# Editing a nanobody against a staphylococcal PTS EIIA protein

The target is a PTS EIIA type-2 domain-containing protein from Staphylococcus.

Target sequence: MSHLFSKESVFVSNATSKEEVFAEVSEALIKSGVVKENFLEHVLEREKNYPTAISLANISKAYPNVAIPHTEPEFVNNTKIVPVKLTNSLVFQNMSSPHKDITVDFLFVILNADKASQVHLLSDLVAFFETQDKDALAEFFTLTDTDAIYDYLQANFKF

Starting nanobody (both chains numbered sequentially): EVQLVESGGGLVQPGGSLRLSCAASGRIDSDYIMAWFRQAPGQEREFVAGILLLLNVTLYADSVRGRFTNSRDNSKNTLYLQMNSLRAEDTAVYYCAAIGTGYFYISKLPSDYDYWGQGTLVTVSS

Predicted structure:
């Protein structure tokens, strides 16, 4: 069973900018003790300097673009992956072409609390994208119910 | 424990080509970032090119874009830097570097890299 997901750390956001959704999610994660009080400023600064948006079209053209925001382990208390469904497509910058805009519909905020551990969060996430039934995962990206998002990931993320 | 060994440096004329290799010993997970840095005499190390292995996402410094190409051979655990159209200003010691798991973007800052090779000298002489 994966311990990377928790019901209280799944979000659906109607934010209209990436700064707004980062603030919204960070406030909730700080309140629940999953991240430290200074998490927001560090995740914002890192995303600005090192954009995390990627296309999943190589896996399936039906998948939206996603971003994988993160920051250093010293700002994180618990290792988790935090799914965030965006009801408005938001502009991010492309990881491989940082001068180019890319719109995303979903975030996976990566929280790694221990740099010394051999936790392979990104490779596990990519393997999950590559191995799921493509119609089922495309439908997953459209979910707007946090319990449904959690239930799919808990049942199908087997890493 | 990851160890990195560069090879392929040498003397080349302007306009020439050279291919550097970075052989990694030990386990390199797909989450690793690997990069090339270079250091000319009296200068700080500067980013040249990098790759996020998992997604095969590459990034190049503006000064080398279009001339240098990163690639890798997964079966040999080796990163390559193909350098074409070399110029005198490309003269430097070239270093291979890596960040372990937990990073998801290609950093241009030497201080973010955990593992470093010993370097290989590239001299472009007119």
């Amino acid at each position: 069973m994966s311990h990377l997901f928790s019901k209280e750390s799944v979000f659906v956001s109607n934010a209209t900018s990436k700064e707004e959704v980062f603030a919204e999610v960070s406030e909730a994660l700080i309140k629940s003790g999953v991240v430290k009080e200074n998490f927001l400023e560090h995740v914002l600064e890192r995303e600005k300097n090192y954009p995390t948006a990627i296309s999943l079209a190589n896996i399936s053209k039906a998948y939206p673009n996603v971003a994988i925001p993160h920051t250093e382990p010293e700002f994180v208390n618990n290792t988790k992956i935090v799914p965030v469904k965006l009801t408005n497509s938001l502009v991010f910058q492309n990881m491989s072409s940082p001068h180019k805009d890319i719109t995303v519909d979903f975030l996976f905020v990566i929280l790694n609390a221990d740099k010394a551990s051999q936790v392979h969060l990104l490779s596990d996430l990519v393997a999950f994208f590559e191995t799921q039934d493509k119609d089922a995962l495309a439908e997953f990206f459209t979910l707007t119910d946090t319990d449904a998002i959690y239930d799919y990931l808990q049942a199908n993320f087997k890493f | 424990e990851v160890q990195l060994v560069e090879s392929g440096g040498g003397l080349v004329q302007p306009g020439g080509s050279l291919r550097l290799s970075c052989a990694a010993s030990g386990r390199i997970d797909s989450d690793y970032i690997m990069a090339w840095f270079r250091q000319a005499p009296g200068q700080e190390r500067e980013f040249v090119a990098g790759i996020l292995l998992l997604l095969n996402v590459t990034l190049y410094a503006d000064s080398v874009r279009g001339r240098f190409t990163n690639s890798r051979d997964n079966s040999k655990n080796t990163l390559y830097l193909q350098m074409n159209s070399l110029r005198a200003e490309d003269t430097a010691v070239y270093y291979c570097a890596a960040i372990g798991t937990g990073y998801f973007y290609i950093s241009k800052l030497p201080s973010d890299y955990d593992y470093w090779g010993q370097g290989t000298l590239v001299t472009v002489s007119s």

Every verdict on binding comes from a predicted interface, so structures and outcomes alike are computed, not measured.

## 1. L52P+F104V+Y105S

Proline enters the binder's CDR2, and two CDR3 aromatics shrink. The old contacts are unknown because the starting design cannot be placed reliably on the target.

The variant comes out behind in the prediction and is dropped. Its placement is also uncertain, so contacts cannot explain the result.

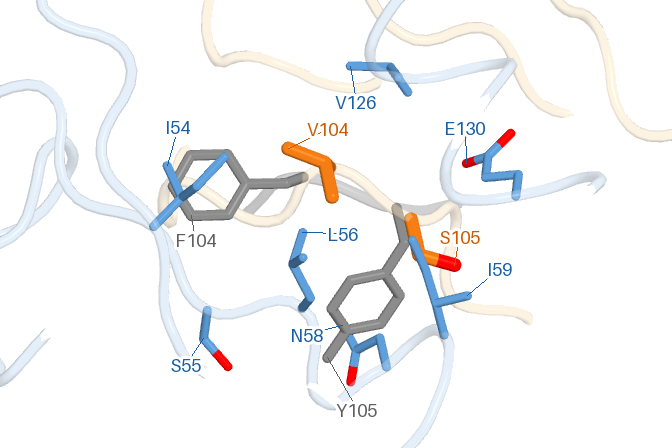
F104V+Y105S near target I54, L56 and V126, with the old binder laid onto the new pose (old side chains gray, new orange, target blue). The close-ups each come from a single predicted structure, whose polar contacts are dashed; the discussion ignores those that don't recur across predictions.

## 2. F104Y+Y105I+K108Y

In CDR3, a ring gains a hydroxyl, another becomes a branched aliphatic chain, and lysine becomes tyrosine. Again, the old residues have no trustworthy contacts.

The prediction puts this variant ahead, making it the best design so far, now with a well-defined pose. Y104 lies against target H70, I110 and L122 and hydrogen bonds to the backbone of L121 and L122. I105 meets target R46, Y50 and H70, while Y108 only grazes Y50. Y104 plausibly anchors the loop, although the edits are not separated here.

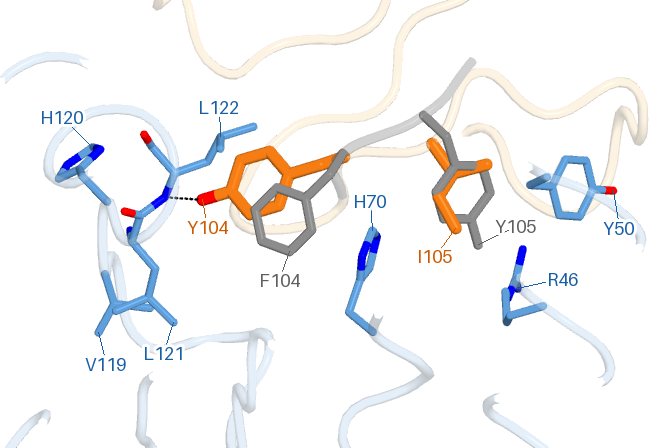
F104Y+Y105I among target R46, Y50, H70, L121 and L122.

## 3. D29W

Tryptophan replaces a CDR1 aspartate that just reaches target H120.

The variant comes out about level, so D29 stays. W29 rests on target H120, and binder D31 gains contact with target H120 and S123, but binder Y104 loses its hydrogen bond to target L122. The gains and the loss may cancel.

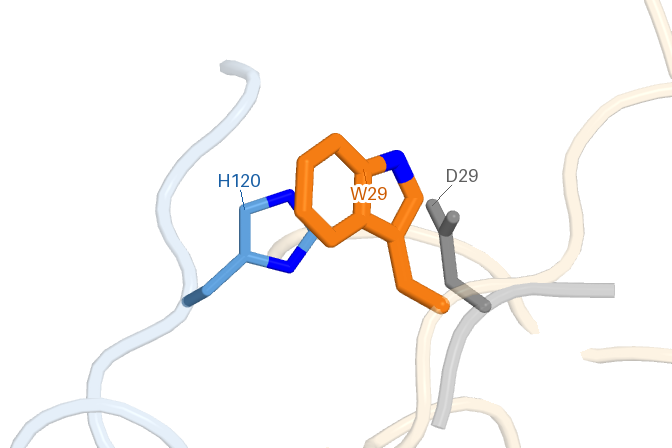
D29W beside target H120.

## 4. L54Q+G102P+Y104I

Binder L54, in CDR2, covers target helix residues L122, S123 and V126. In CDR3, G102 brushes target N112, and Y104 bonds to the helix backbone.

This combination falls behind in the prediction and is discarded. No reliable pose remains. A polar residue at a largely hydrophobic patch, a loop constrained by proline and the loss of tyrosine could each contribute.

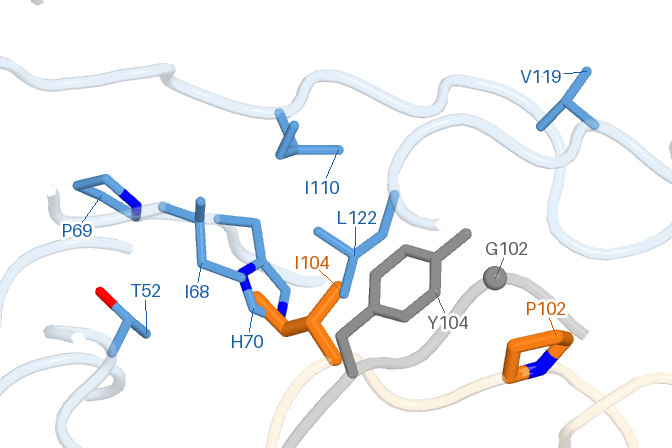
G102P+Y104I laid onto the earlier design's pose, near target H70, I110 and L122.

## 5. L54V+Y103E+D112G

Binder L54, on the target helix, is shortened. The CDR3 edits change two partners of target R46: Y103 hydrogen bonds to it, and D112 forms a salt bridge.

The predicted result is roughly a tie, and the edits are not kept. V54 reaches the same helix residues, and E103 supplies a salt bridge to R46 as G112 lets go, perhaps compensating. Other losses, including the bridge from binder D114 to target K115, bring no evident net cost.

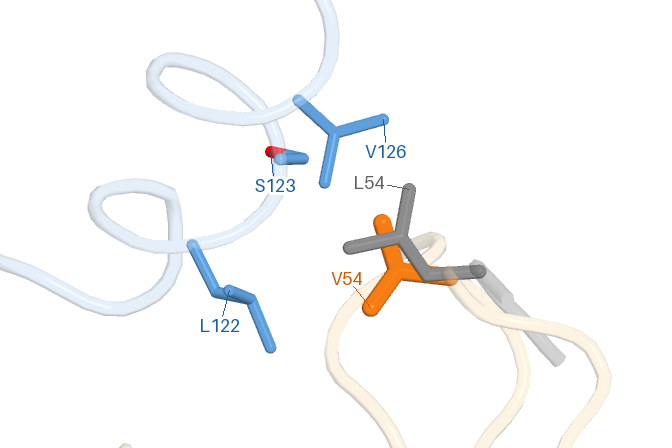
L54V against target L122, S123 and V126.

## 6. G102Y

Tyrosine replaces the CDR3 glycine that makes only glancing contact with target N112.

The variant comes out far ahead in the prediction and becomes the best design so far. Y102 lies against target loop residues P73, N112 and K115. Binder D31, L55 and Y103 also gain packing with target H120, L122 and T71, respectively. The ring probably fills space that glycine leaves empty and helps seat the wider interface.

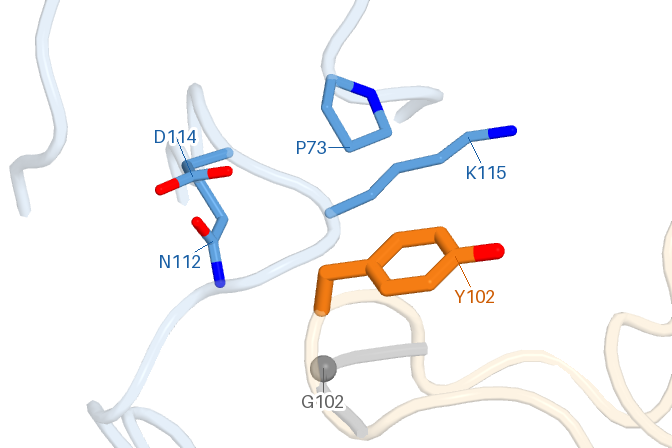
G102Y among target P73, N112, D114 and K115.

## 7. L54M+T101H+Y103Q

Binder L54 sits on the target helix. In CDR3, T101 touches target H120, while Y103 spans target R46, H70, T71 and E72 and hydrogen bonds to R46.

The prediction leaves this variant far behind, and it is dropped. M54 keeps the helix contacts, and H101 reaches target Q118, V119 and H120, but Q103 merely skims target R46 and H70. Lost aromatic packing is a plausible cause. However, the variant with E103 holds level before Y102 is present, so context or the accompanying edits may matter.

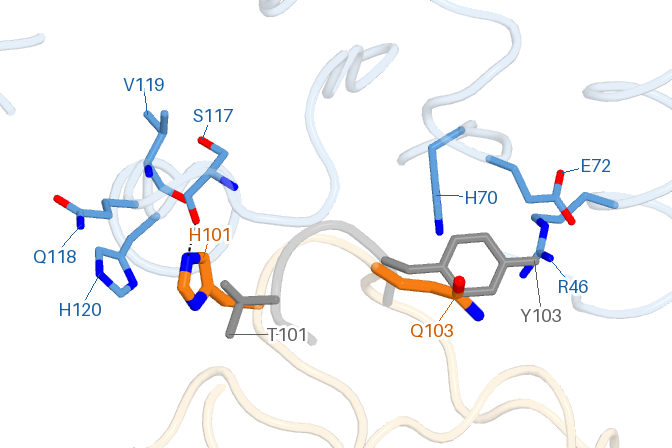
T101H+Y103Q near target R46, H70, E72, Q118 and H120.

## 8. L55N

Asparagine replaces a CDR2 leucine nestled against target I54, M95 and L122.

This single edit lands far behind in the prediction, so L55 stays. The binder can no longer be placed with confidence. All three target side chains are hydrophobic, and an amide buried among them would probably give up water without finding good hydrogen-bond partners.

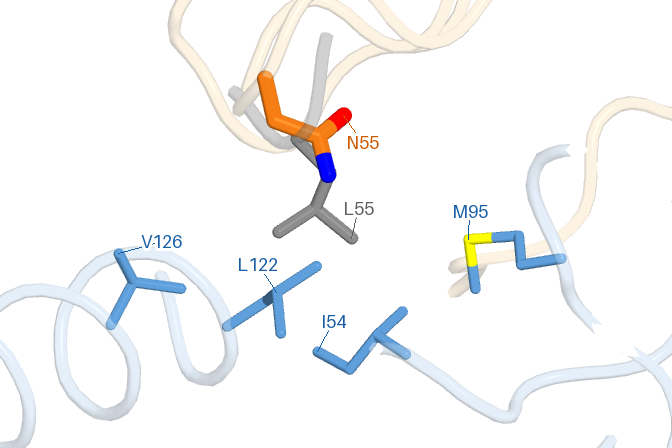
L55N laid onto the earlier design's pose, beside target I54, M95, L122 and V126.

## 9. Y104T

Binder Y104 contacts target H70 and L122, bonds to H70 through its own backbone, and reaches the backbone of target L121 and L122 with its hydroxyl.

Threonine comes out far behind and is not kept. T104 retains only the L122 packing, and other contacts go too, including the bond from binder S107 to target Y50. Threonine has a hydroxyl but apparently lacks the reach and broad surface this site favors.

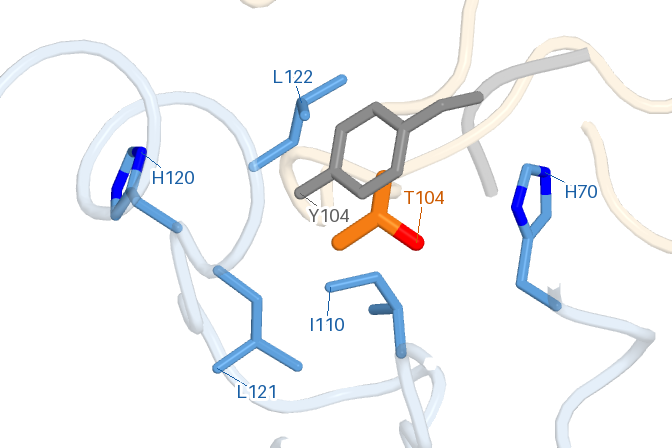
Y104T among target H70, I110, L121 and L122.

## 10. Y103F

The edit removes the hydroxyl from binder Y103, which hydrogen bonds to target R46 and lies across R46, H70, T71 and E72.

The variant moves ahead in the prediction and is now the best design so far. F103 keeps those packing partners without the hydrogen bond. The ring seems to be the useful part, and the hydroxyl may cost more to desolvate than its bond returns.

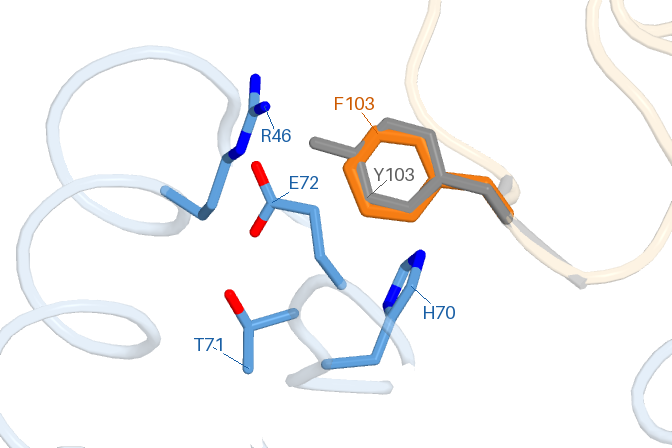
Y103F against target R46, H70, T71 and E72.

## 11. Y102G+F103Y+Y104F

Three CDR3 positions return to their starting residues. Y102 covers target P73, N112 and K115, F103 spans target R46 and H70 through E72, and Y104 bonds to the target helix backbone.

Together the reversions fall far behind, and none is adopted. G102 scarcely reaches the target, Y103 shifts toward target P73, and F104 touches target I110 and L122 without hydrogen bonds. Undoing two favorable edits likely explains part of the drop, so the cost of losing the hydroxyl at 104 is not isolated.

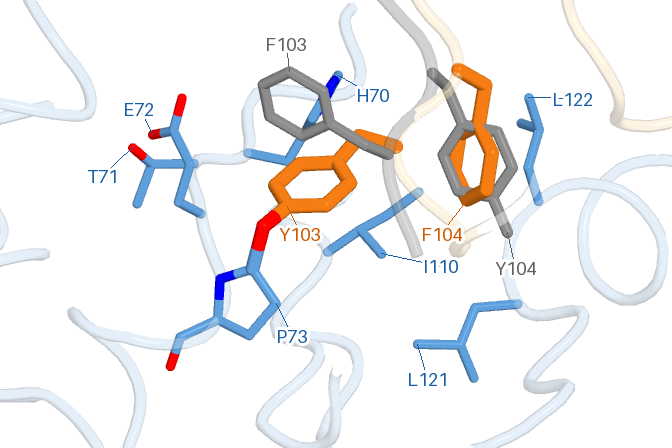
F103Y+Y104F near target H70, E72, P73, I110 and L122.

## 12. S107G

Glycine replaces a CDR3 serine that rests against target Y50 and hydrogen bonds to it.

The prediction places the variant far behind, so S107 remains. G107 hardly contacts Y50, and the pose shifts: binder L55 loses target M95 and L122, and binder Y32 loses its bond to target Q118. Removing the side chain may both weaken local packing and make CDR3 too flexible.

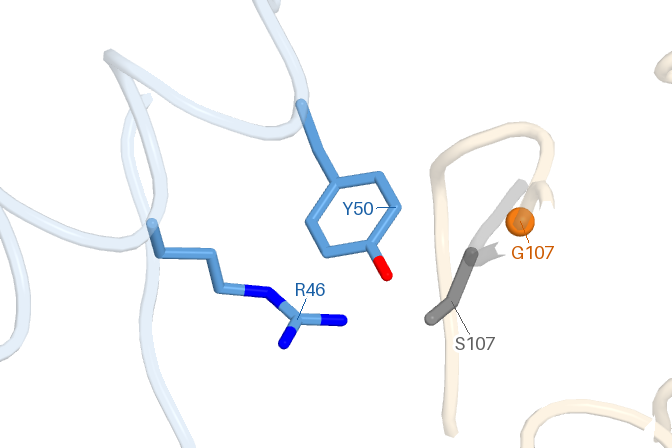
S107G beside target R46 and Y50.

## 13. S107T

The same serine, with its packing and hydrogen bond to target Y50, gains a methyl group.

The two designs come out about even, and serine is retained. T107 still leans on Y50 without the hydrogen bond. Binder D31 gains a bond to target S123, while binder Y32 loses its bond to target Q118. Taken with glycine, this suggests that having a side chain here matters more than the bond to Y50.

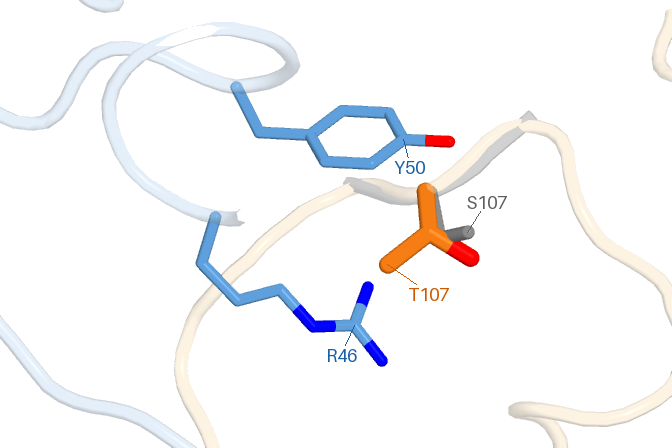
S107T beside target R46 and Y50.

## 14. L109T

Binder L109, a CDR3 residue at the fringe of target Y50, becomes smaller and more polar.

The prediction hardly moves, and the edit is not carried forward. T109 makes the same faint contact, suggesting that this side chain contributes little to the interface.

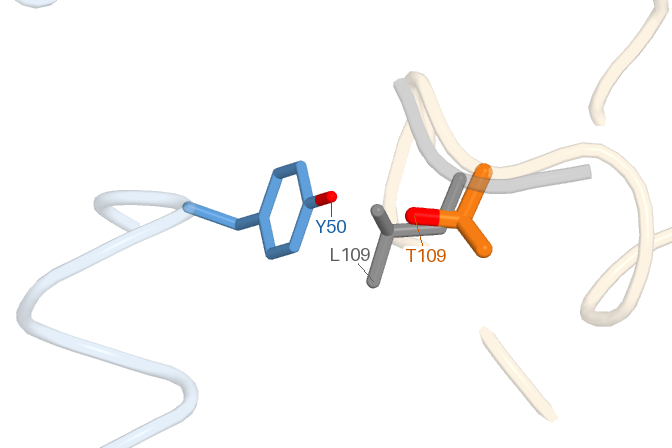
L109T near target Y50.

## 15. T101V

Binder T101 sits against target H120 and, in the best design so far, hydrogen bonds to the backbone of target V119. Valine swaps its hydroxyl for a methyl.

The variant finishes roughly level, so T101 stays. V101 keeps the H120 contact but loses the bond, and the links from binder Y32 and D114 to target Q118 and K115 also disappear. These polar contacts seem dispensable when the shape is preserved.

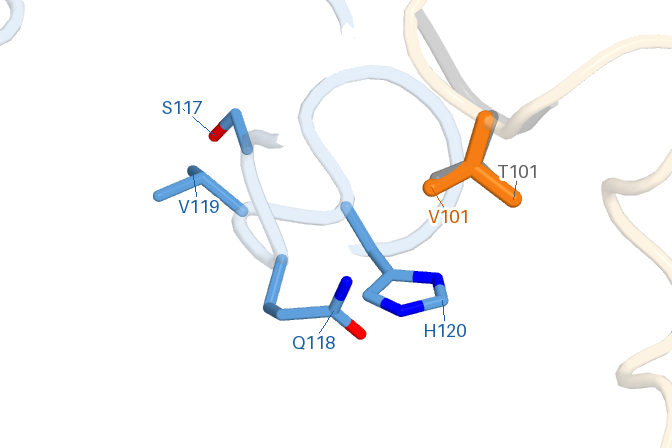
T101V near target Q118, V119 and H120.

## 16. L54T+L55F+T101D

Binder L54 covers target L122, S123 and V126, and its neighbor L55 meets target I54, M95 and L122. Binder T101 contacts target V119 and H120.

This variant comes out far behind in the prediction and is dropped. T54 and F55 keep their partners, F55 adds target V126, and D101 hydrogen bonds to target H120. CDR1 gains contacts, but binder Y104 loses its bonds to the helix backbone. Extra bulk or charge may displace that anchor, though no single edit can be blamed.

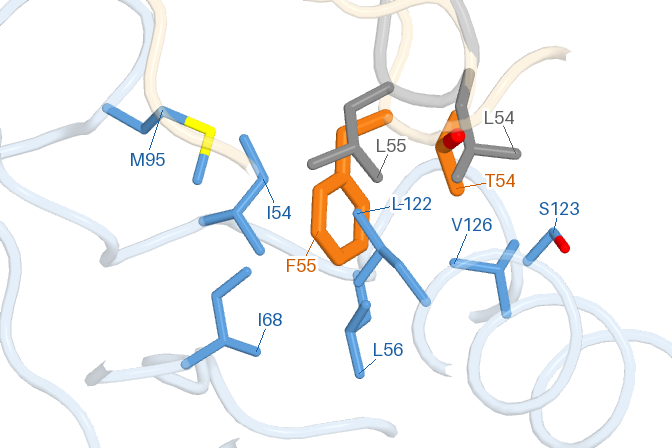
L54T+L55F among target I54, M95, L122, S123 and V126.

## What this target wants from a binder

The overall best design is variant 10, carrying G102Y+Y103F+F104Y+Y105I+K108Y. It comes out far ahead of the start, with a confidently predicted interface.

Final sequence: EVQLVESGGGLVQPGGSLRLSCAASGRIDSDYIMAWFRQAPGQEREFVAGILLLLNVTLYADSVRGRFTNSRDNSKNTLYLQMNSLRAEDTAVYYCAAIGTYFYIISYLPSDYDYWGQGTLVTVSS

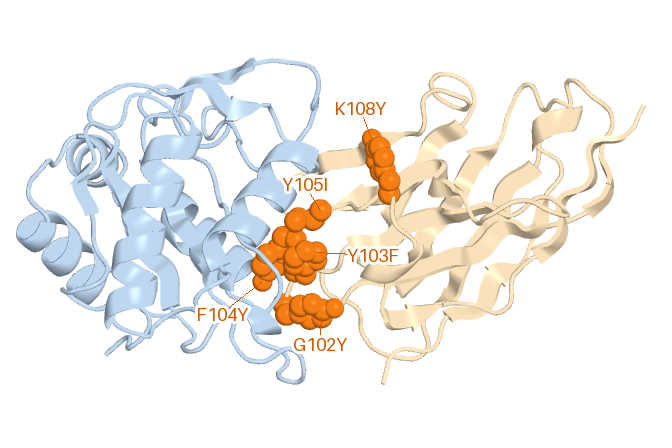
The final complex, with the target pale blue, the binder pale orange and side chains that differ from the start as orange spheres.

The predictions favor an aromatic run in CDR3: tyrosine at 102 against target P73, N112 and K115, phenylalanine at 103 across target R46 and H70 through E72, and tyrosine at 104 reaching the backbone of target L121 and L122. Binder I105 and Y108 contact target Y50, though their separate contributions are untested. At binder position 107, serine or threonine serves.

In CDR2, the predictions favor leucine at 55 against hydrophobic target I54, M95 and L122, with binder L54 covering the adjacent helix. Binder positions 29, 101 and 109 each tolerate the single edit tried, without gain.

The changes to avoid, as modelled, are a polar amide at 55, glycine at 102 or 107, and a short side chain at 104. Several individual hydrogen bonds appear expendable, and the predictions more consistently reward keeping the aromatic and hydrophobic core in place.